# Editing a nanobody against Pseudomonas immunity protein 8

The nanobody covers a face of Pseudomonas immunity protein 8 built from strands and bordered by loops and a helical edge. Acidic side chains are plentiful there, mixed with nonpolar patches and a few basic residues.

Target sequence: MNAKLKRVHSPDIYNLENHHPECSDDFSFLLQAMIGPADEDGEESFDIEVCTPKWIEKKLGLDEVLVGMHYIIVREYNYQKIIHTIEKFLLSCSGANWNEVSKKVSRLGLWEFESYEDGGHE

Starting nanobody: QVQLVESGGGLVQPGGSLRLSCAASGFTLSLRFMIWVRQAPGKGPEWIAYIRRLSSEIRDDSTKGRFTISRDNAKNTLYLQMTSLKPEDTALYYCARDASSDRAIAYRGPGTQVTVSS

Co-folded model of the target and the binder:
């Protein structure tokens, strides 16, 4: 079983394909990657923070520490490069069933069913 | 198990203020995309504010400048500070986790009623 990127959307950006940030090297947005089995219907949400290094530097205060999981760091906004990066990562996310695949995908994006307690999704 | 429990609603006069709370358990709230949604009788759900790890936004223009979203990581609690309340703000308010921007809500609380009336 292989993973496939089904669609992407963002609460921050209405049209990701045609988006032009106000500042080319200083932005951040939430990308919600909808990913499911390549040969089946269905999708689950994996949240990815897309940021520039300048944005992160400005937002981290003196006493803040960021655990840098589930970030895609870019120098500029390029929709096709972001999508290609996600799709390339998914090529390594194969397994016997969706639970095994989705755990591998969760290394890239925060999975909607991930919990502190094991076995939290249906 | 994931739980969200809202509190702080009630009856308030126009121009008043309320602070809503959403207590989260079963996950670390500060790592998640969290939203405040309101639903008035006979209307669809309305996303009014959301928070990400390093940023937040008031989504609804009519509440911009009057409402503030925040969280307390030590208490694992999300807040909505509401000021200058209007009768139009009367609704059931609830918090949600990991809602898709296409309006699929994975986890939500039962909500807290806000009623703005003279």
């Amino acid at each position: 079983m292989n993973a496939k990127l089904k669609r992407v959307h963002s609460p921050d950006i209405y049209n990701l394909e045609n988006h032009h940030p106000e500042c080319s090297d200083d932005f951040s947005f939430l990308l919600q990657a909808m990913i499911g089995p390549a040969d089946e219907d269905g999708e689950e949400s994996f949240d990815i923070e897309v940021c520039t290094p300048k944005w992160i530097e400005k937002k981290l205060g003196l006493d803040e520490v960021l655990v840098g999981m589930h970030y895609i760091i870019v120098r500029e906004y390029n929709y096709q490069k972001i999508i290609h990066t996600i799709e390339k990562f998914l090529l390594s996310c194969s397994g016997a069933n969706w639970n095994e695949v989705s755990k591998k995908v969760s290394r890239l994006g925060l999975w909607e069913f991930e919990s502190y307690e094991d076995g939290g999704h249906e | 198990q994931v739980q969200l429990v809202e509190s702080g609603g009630g009856l308030v006069q126009p121009g008043g203020s309320l602070r809503l709370s959403c207590a989260a358990s079963g996950f670390t709230l500060s790592l998640r995309f969290m939203i405040w949604v309101r639903q008035a009788p006979g209307k669809g759900p309305e996303w009014i504010a959301y928070i990400r790890r390093l940023s937040s936004e008031i989504r609804d223009d009519s509440t911009k400048g009057r409402f503030t979203i925040s969280r307390d990581n030590a208490k694992n609690t999300l807040y909505l500070q509401m000021t200058s309340l209007k009768p139009e703000d009367t609704a059931l308010y609830y918090c949600a986790r990991d809602a898709s921007s296409d309006r699929a809500i994975a986890y939500r609380g039962p909500g807290t009623q806000v009623t703005v009336s003279s």

The structures and binding effects described here are inferred by computation, not observed in experiments. Numbering is sequential along each chain and follows no antibody scheme. Residues belong to the nanobody unless marked as the target's. Each trial edits the parent sequence, the best design so far.

## Trial 1: F27Y + S55I + D98R + Y107N

F27 in CDR1 rests on target Y116, and D98 in CDR3 sits near the like-charged target D47. S55 grazes target W55, while Y107 grazes target E112 and F113. Predicted affinity falls sharply, and the starting design remains the parent sequence. No reliable pose emerges, so contacts cannot explain the loss.

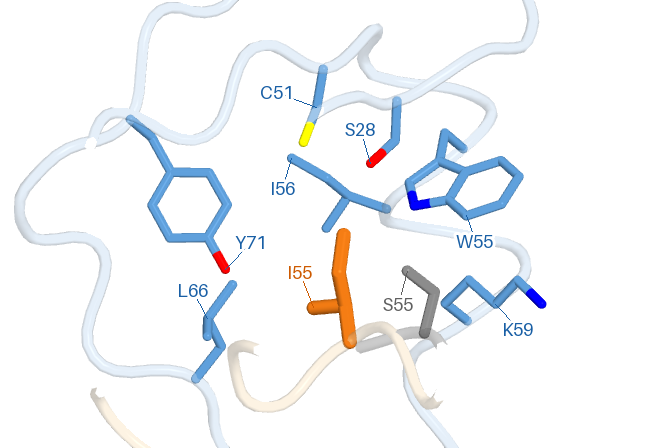
S55I overlaid on the parent's pose, with the old side chain gray, the new one orange and target residues, including W55, K59 and L66, blue. Only one of the repeated predictions is pictured each time, with dashes for its possible hydrogen bonds; the text goes by what most predictions agree on, which may be fewer bonds.

## Trial 2: S100D + D102R

In CDR3, S100 hydrogen-bonds to target H9, and D102 forms a salt bridge with target R7 close to target E43. The pair is predicted to diminish binding and is dropped. D100 takes over the salt bridge, R102 lies against target H9, and Y50 leaves target P11. That lost packing may contribute, but the edits cannot be judged separately.

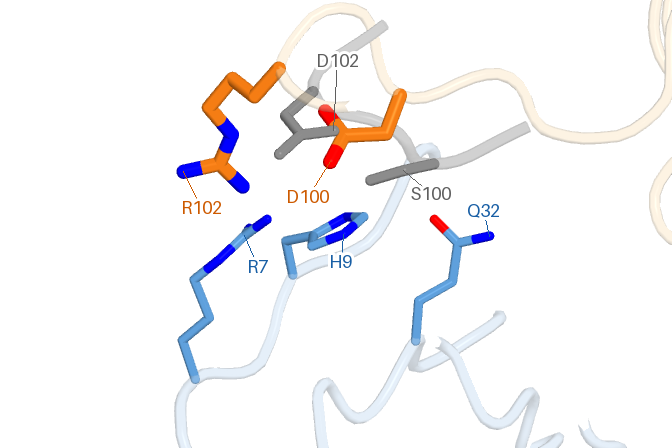
S100D + D102R beside target R7, H9 and Q32.

## Trial 3: F33Y + D98Y

F33 in CDR1 lies against target P11 and L30, while D98 is near target D47. Predicted affinity rises, and both edits enter the parent sequence. Y33 keeps its packing and hydrogen-bonds to target D12, which Y50 releases as the pose shifts. Y98 bonds to target H9 and covers target P11 and Q32. Relief of charge repulsion and tyrosine's ability to both pack and bond plausibly help.

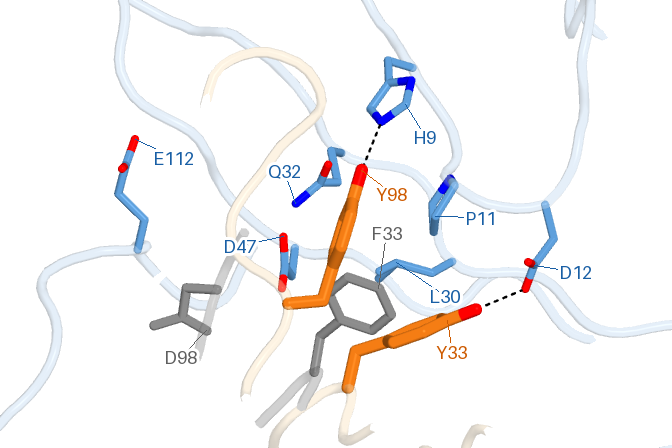
F33Y + D98Y among target H9, P11, D12, L30, Q32 and D47.

## Trial 4: S55G + S101G

S55 in CDR2 skims target W55, and S101 bonds to target R7 while touching target H9. Predicted affinity holds about level, so the parent sequence stays. G55 has no lasting contact, G101 only faint ones, and L54 finds new packing partners. The serine contacts seem dispensable or readily compensated.

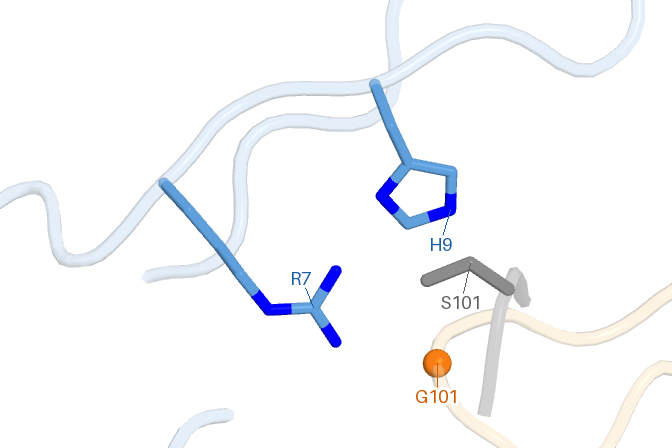
S101G next to target R7 and H9.

## Trial 5: R59Q

R59 in CDR2 has no lasting contact with the target. Its replacement is predicted to diminish binding and is not kept. Q59 also makes no steady contact, yet the pose shifts: Y33 loses target P11 and D12, and R32 loses the backbone of target W111. The effect appears indirect, perhaps through reduced positive charge facing an acidic surface.

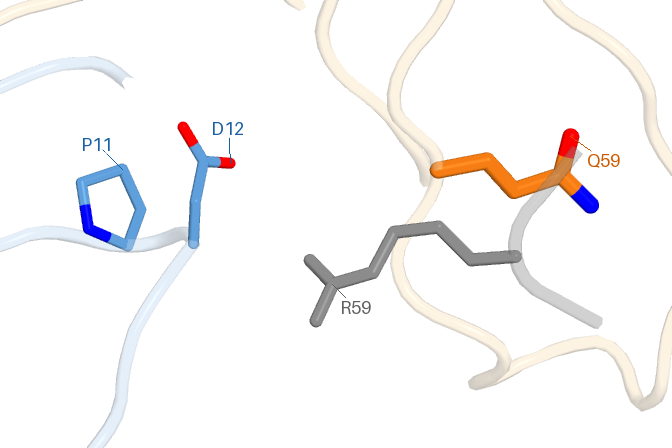
R59Q with target P11 and D12.

## Trial 6: R52I + A99S

R52 in CDR2 bonds to target S28, touches target F29 and pairs with target E49. The backbone of A99 bonds to target Q32. Predicted affinity falls steeply, and both edits are discarded. There is no dependable pose, though leaving target E49 without this polar partner is one possible cost.

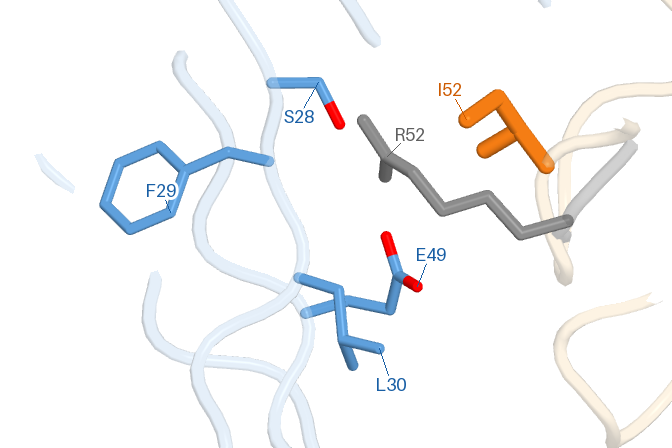
R52I overlaid on the parent's pose near target S28, F29, L30 and E49.

## Trial 7: R53V + L54W

R53 bonds to target H70 and the backbone of target M69, lying along target E49 and Y71. L54 meets the helical edge at target W55, I56 and K59. These CDR2 edits are predicted to diminish binding greatly and are set aside. No convincing pose results. Valine cannot supply arginine's side-chain hydrogen bonds, and tryptophan may be too bulky here.

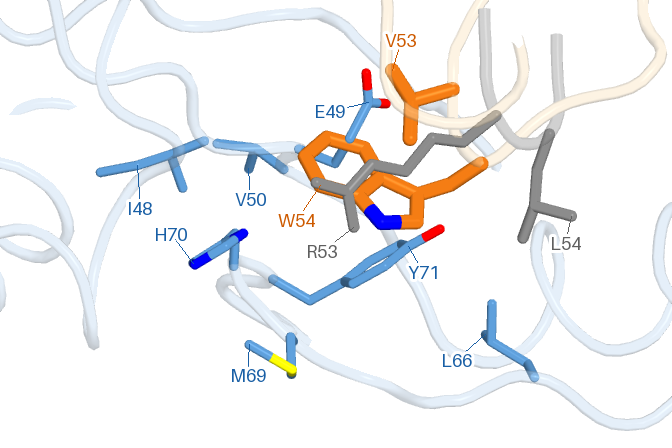
R53V + L54W overlaid on the parent's pose near target E49, M69, H70 and Y71.

## Trial 8: R97K + S100G

R97 in CDR3 bonds to the backbone of target E112, and S100 brushes target H9 and Q32. A large fall in predicted affinity leaves the parent sequence unchanged. K97 hardly reaches target E112, G100 only grazes target Q32, and A99 loses its backbone bond. Lysine may lack the necessary reach, or glycine may loosen the loop.

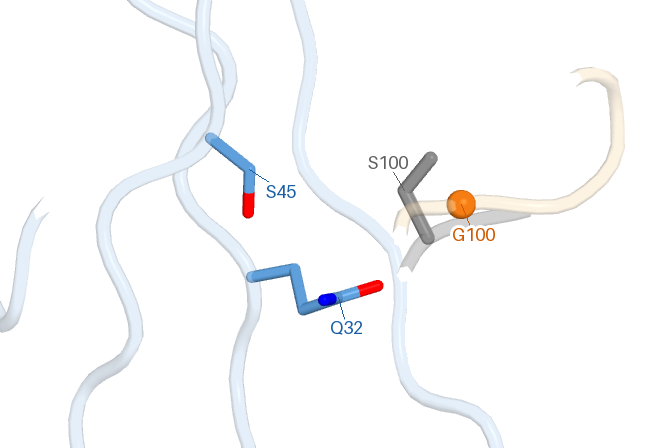
S100G near target Q32 and S45.

## Trial 9: S100D + D102Q

S100 makes only glancing contacts, while D102 pairs with target R7 near target E43. This combination is predicted to boost binding and is carried forward. D100 now bridges to target R7 and rests on target H9, despite nearby target E43, while Q102 is almost free. R32 gains a salt bridge with target D47, and framework W47 meets target P11. The acid may be better placed at position 100, although trial 2, with a different parent and partner edit, suggests that context matters.

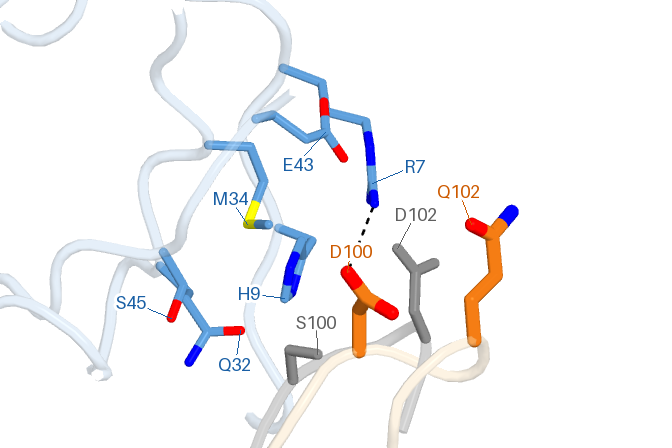
S100D + D102Q beside target R7, H9, Q32 and E43.

## Trial 10: S55N + A106E

S55 lightly touches target W55, and A106 in CDR3 has no stable target partner. Predicted affinity falls sharply, so neither edit is retained. The variant has no trustworthy pose, and the sparse original contacts offer no explanation.

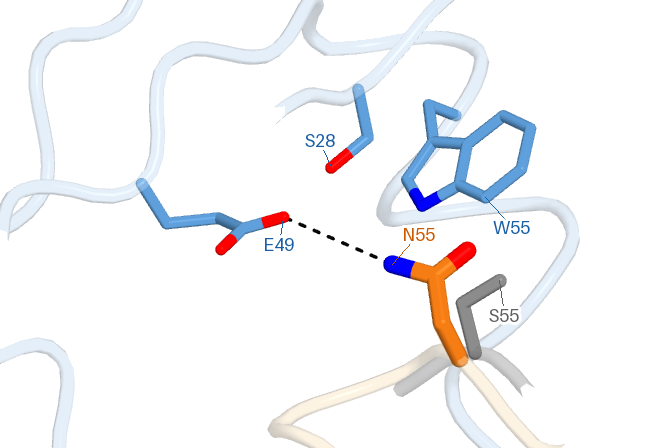
S55N with target S28, E49 and W55.

## Trial 11: R32M + L54W + D100H + R103H

R32, D100 and R103 form salt bridges with target D47, R7 and E112, respectively, while L54 leans on target K59. The set is predicted to diminish binding severely and is rejected. No pose is reliable. Removing several charge pairs at once is a likely cost, and tryptophan's bulk may add to it.

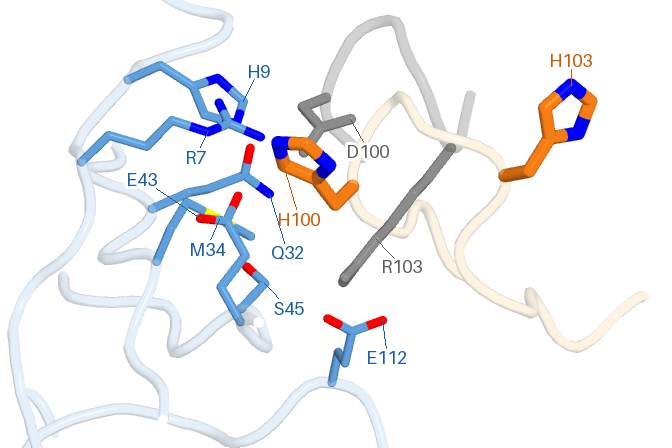
D100H + R103H near target R7, H9, E43 and E112.

## Trial 12: R32K + Y33R

R32 engages target D47, L110 and the backbone of target W111. Y33 covers target P11 and L30 and bonds to target D12. Predicted affinity falls far below that of the parent sequence, which stays. No clear pose remains, but arginine is probably a poor substitute for a ring on this patch, and lysine may not reproduce R32's bonding.

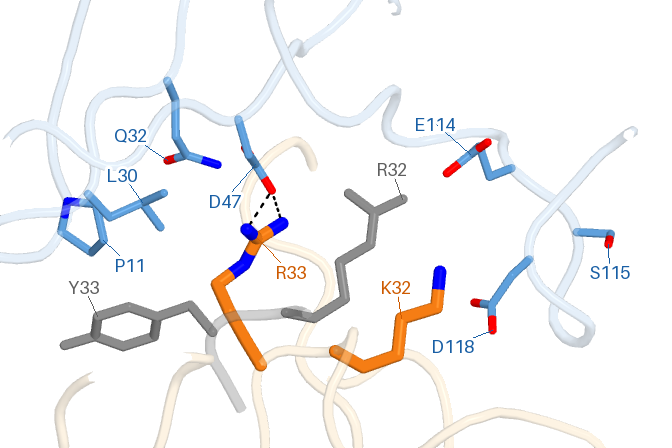
R32K + Y33R with target P11, L30, Q32 and D47.

## Trial 13: F27Y + T28I + Y98F + Y107M

F27 and T28 skim target Y116. Y98 bonds to target H9 amid broad packing, and Y107 bonds to target E112. Together the edits are predicted to diminish binding strongly, and none is kept. In a shifted pose, Y27 and I28 lack steady contacts, F98 retains only target P11, and M107 grazes target E112. R32 and Y33 also lose their bonds to target acids. The hydroxyls of Y98 and Y107 may help hold the nanobody in register.

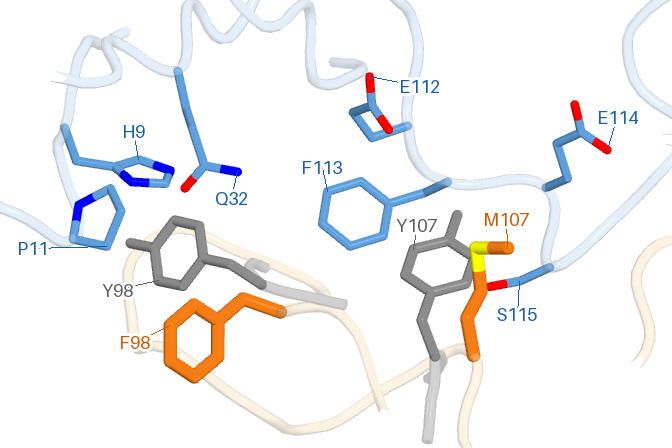
Y98F + Y107M near target H9, P11, Q32 and E112.

## Trial 14: R52S + S55E + D100A + I105L

R52 pairs with target D12 and E49, and D100 with target R7. S55 brushes target W55, while I105 has no regular contact. Predicted affinity falls heavily, and the parent sequence stands. S52 scarcely reaches target E49, E55 rests on target W55, A100 meets target H9 and M34, and L105 stays free. The pose shifts and R103 loses its bonds, so the new packing probably cannot repay the lost polar contacts.

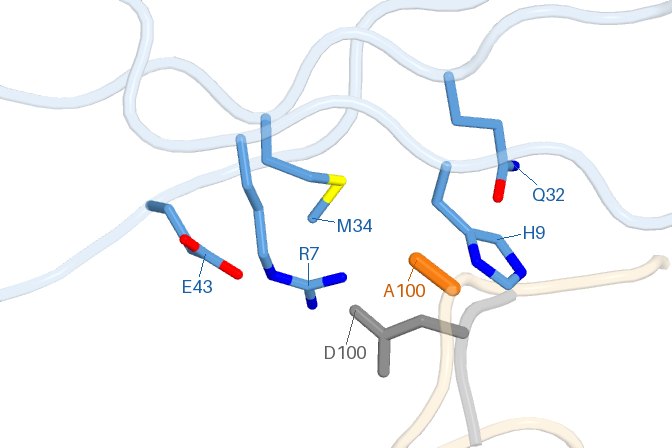
D100A beside target R7, H9 and M34.

## Trial 15: L54N

L54 lies against target K59 at the helical edge. This single edit is predicted to boost binding and joins the parent sequence. N54 only brushes target L66 and Y71, so the contacts do not explain the gain. A small polar side chain may suit this rim better than leucine.

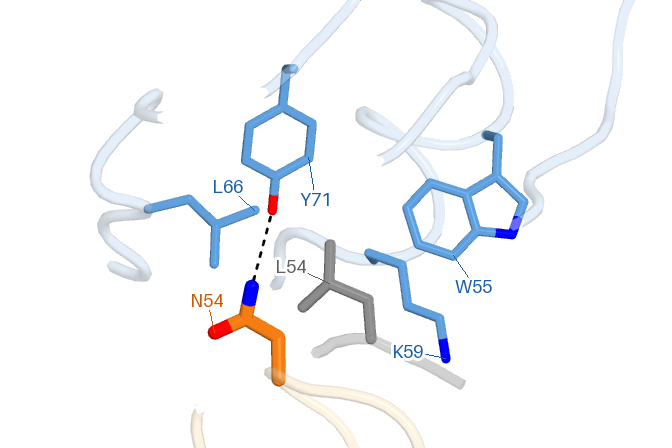
L54N among target W55, K59, L66 and Y71.

## Trial 16: R52N + S55N + Q102R + I105E

R52 bridges target D12 and E49 and contacts target S28 and F29. S55 grazes target K59, Q102 grazes target R7, and I105 is unengaged. Predicted affinity rises, and all the edits are adopted. N52 hydrogen-bonds to target E49, N55 and E105 have no lasting partners, and R102 sits near the like-charged target R7. D100 gives up target H9 but gains a backbone bond to target Q32. With salt bridges lost, the contacts account poorly for the gain, though asparagine appears an adequate partner for target E49.

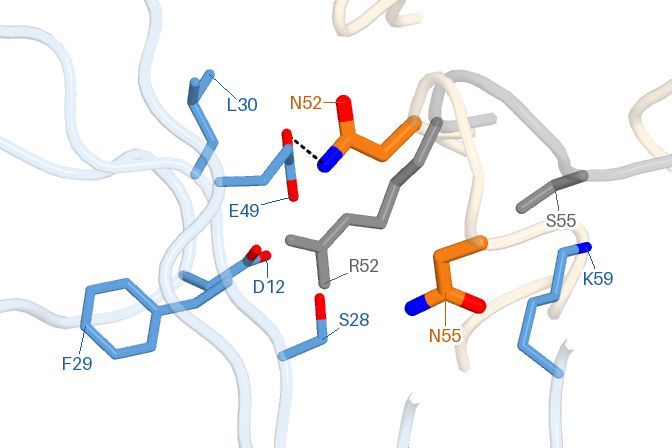
R52N + S55N with target D12, S28, E49 and K59.

## Trial 17: N52R + D100P

N52 bonds to target E49, while D100 holds target R7 by its side chain and target Q32 by its backbone. The pair is predicted to diminish binding greatly and is dropped. R52 recovers its salt bridges, but P100 merely rests on target Q32 and M34. Since earlier parents carried R52, proline is the likelier cause, having neither a charge nor a backbone NH.

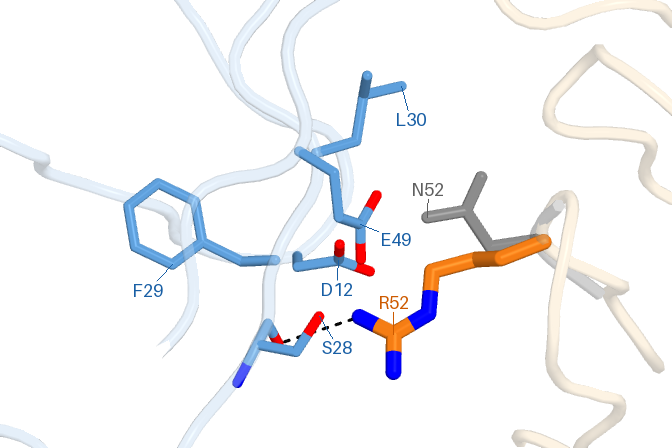
N52R near target D12, S28 and E49.

## Trial 18: L31N + Y33W + R97N + R102K

L31 touches target L110, and Y33 covers target P11, D12 and L30. R97 bonds to the backbone of target E112, and R102 lies near target R7. Predicted affinity falls steeply, leaving the parent sequence in place. No credible pose is found. Crowding by tryptophan or the shorter reach of N97 could contribute, as could lost nonpolar packing at position 31.

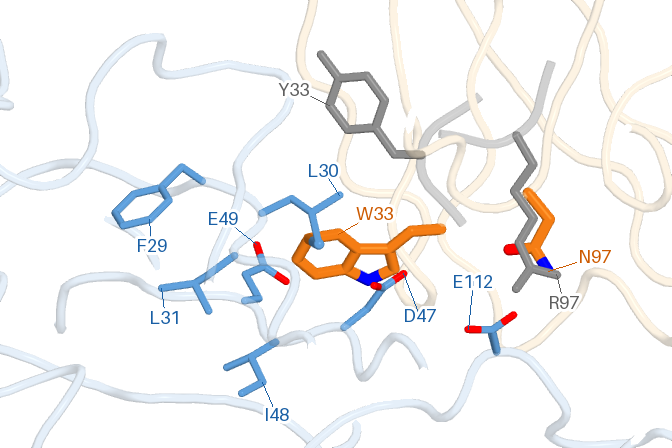
Y33W + R97N with target L30, D47, E49 and E112.

## Trial 19: Y50F + R103Y

Y50 in CDR2 skims target D12, while R103 pairs with target E112 and bonds to the backbone of target E43. Predicted affinity is essentially unchanged, and the parent sequence is retained. F50 still skims target D12, and Y103 lies on target M34 and bonds to target E43. These contacts may offset the loss of R103's salt bridge and D100's backbone bond.

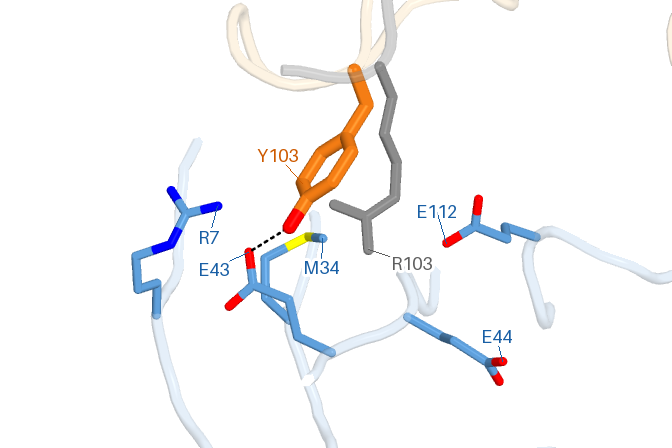
R103Y beside target M34, E43 and E112.

## The resulting design

The best design comes from trial 16, with predicted affinity far above the start. It carries F33Y + R52N + L54N + S55N + D98Y + S100D + D102R + I105E.

Final sequence: QVQLVESGGGLVQPGGSLRLSCAASGFTLSLRYMIWVRQAPGKGPEWIAYINRNNSEIRDDSTKGRFTISRDNAKNTLYLQMTSLKPEDTALYYCARYADSRRAEAYRGPGTQVTVSS

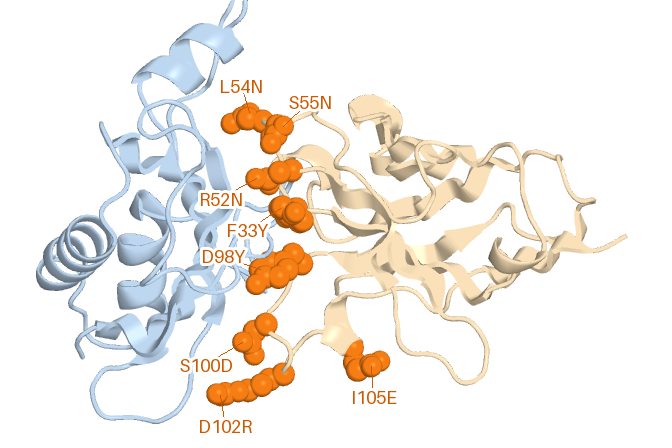
The whole final complex, with the target pale blue, the nanobody pale orange and side chains that differ from the start as orange spheres.

## What this target wants from a binder

The predictions favor tyrosines at nanobody positions 33 and 98, covering target P11 and L30 while bonding to target D12 and H9. Around them, they favor an acid at 100 for target R7 and arginines at 32, 53 and 97 that reach the target's loop backbones, with R32 also pairing with target D47. L31 supplies nonpolar packing against target L110, and Y107 bonds to target E112. Most of these preferences are inferred from combined edits.

Single edits support asparagine over leucine at 54, which bonds to target K59 and Y71 in the final model, and arginine over glutamine at 59. Position 52 appears to need a polar side chain that reaches target E49, such as asparagine or arginine, while 103 accommodates arginine or tyrosine.

The predictions disfavor combinations that put tryptophan at 33 or 54, remove the ring at 33, strip the hydroxyls from 98 and 107, shorten the arginines at 32, 53 or 97, or remove the acid at 100.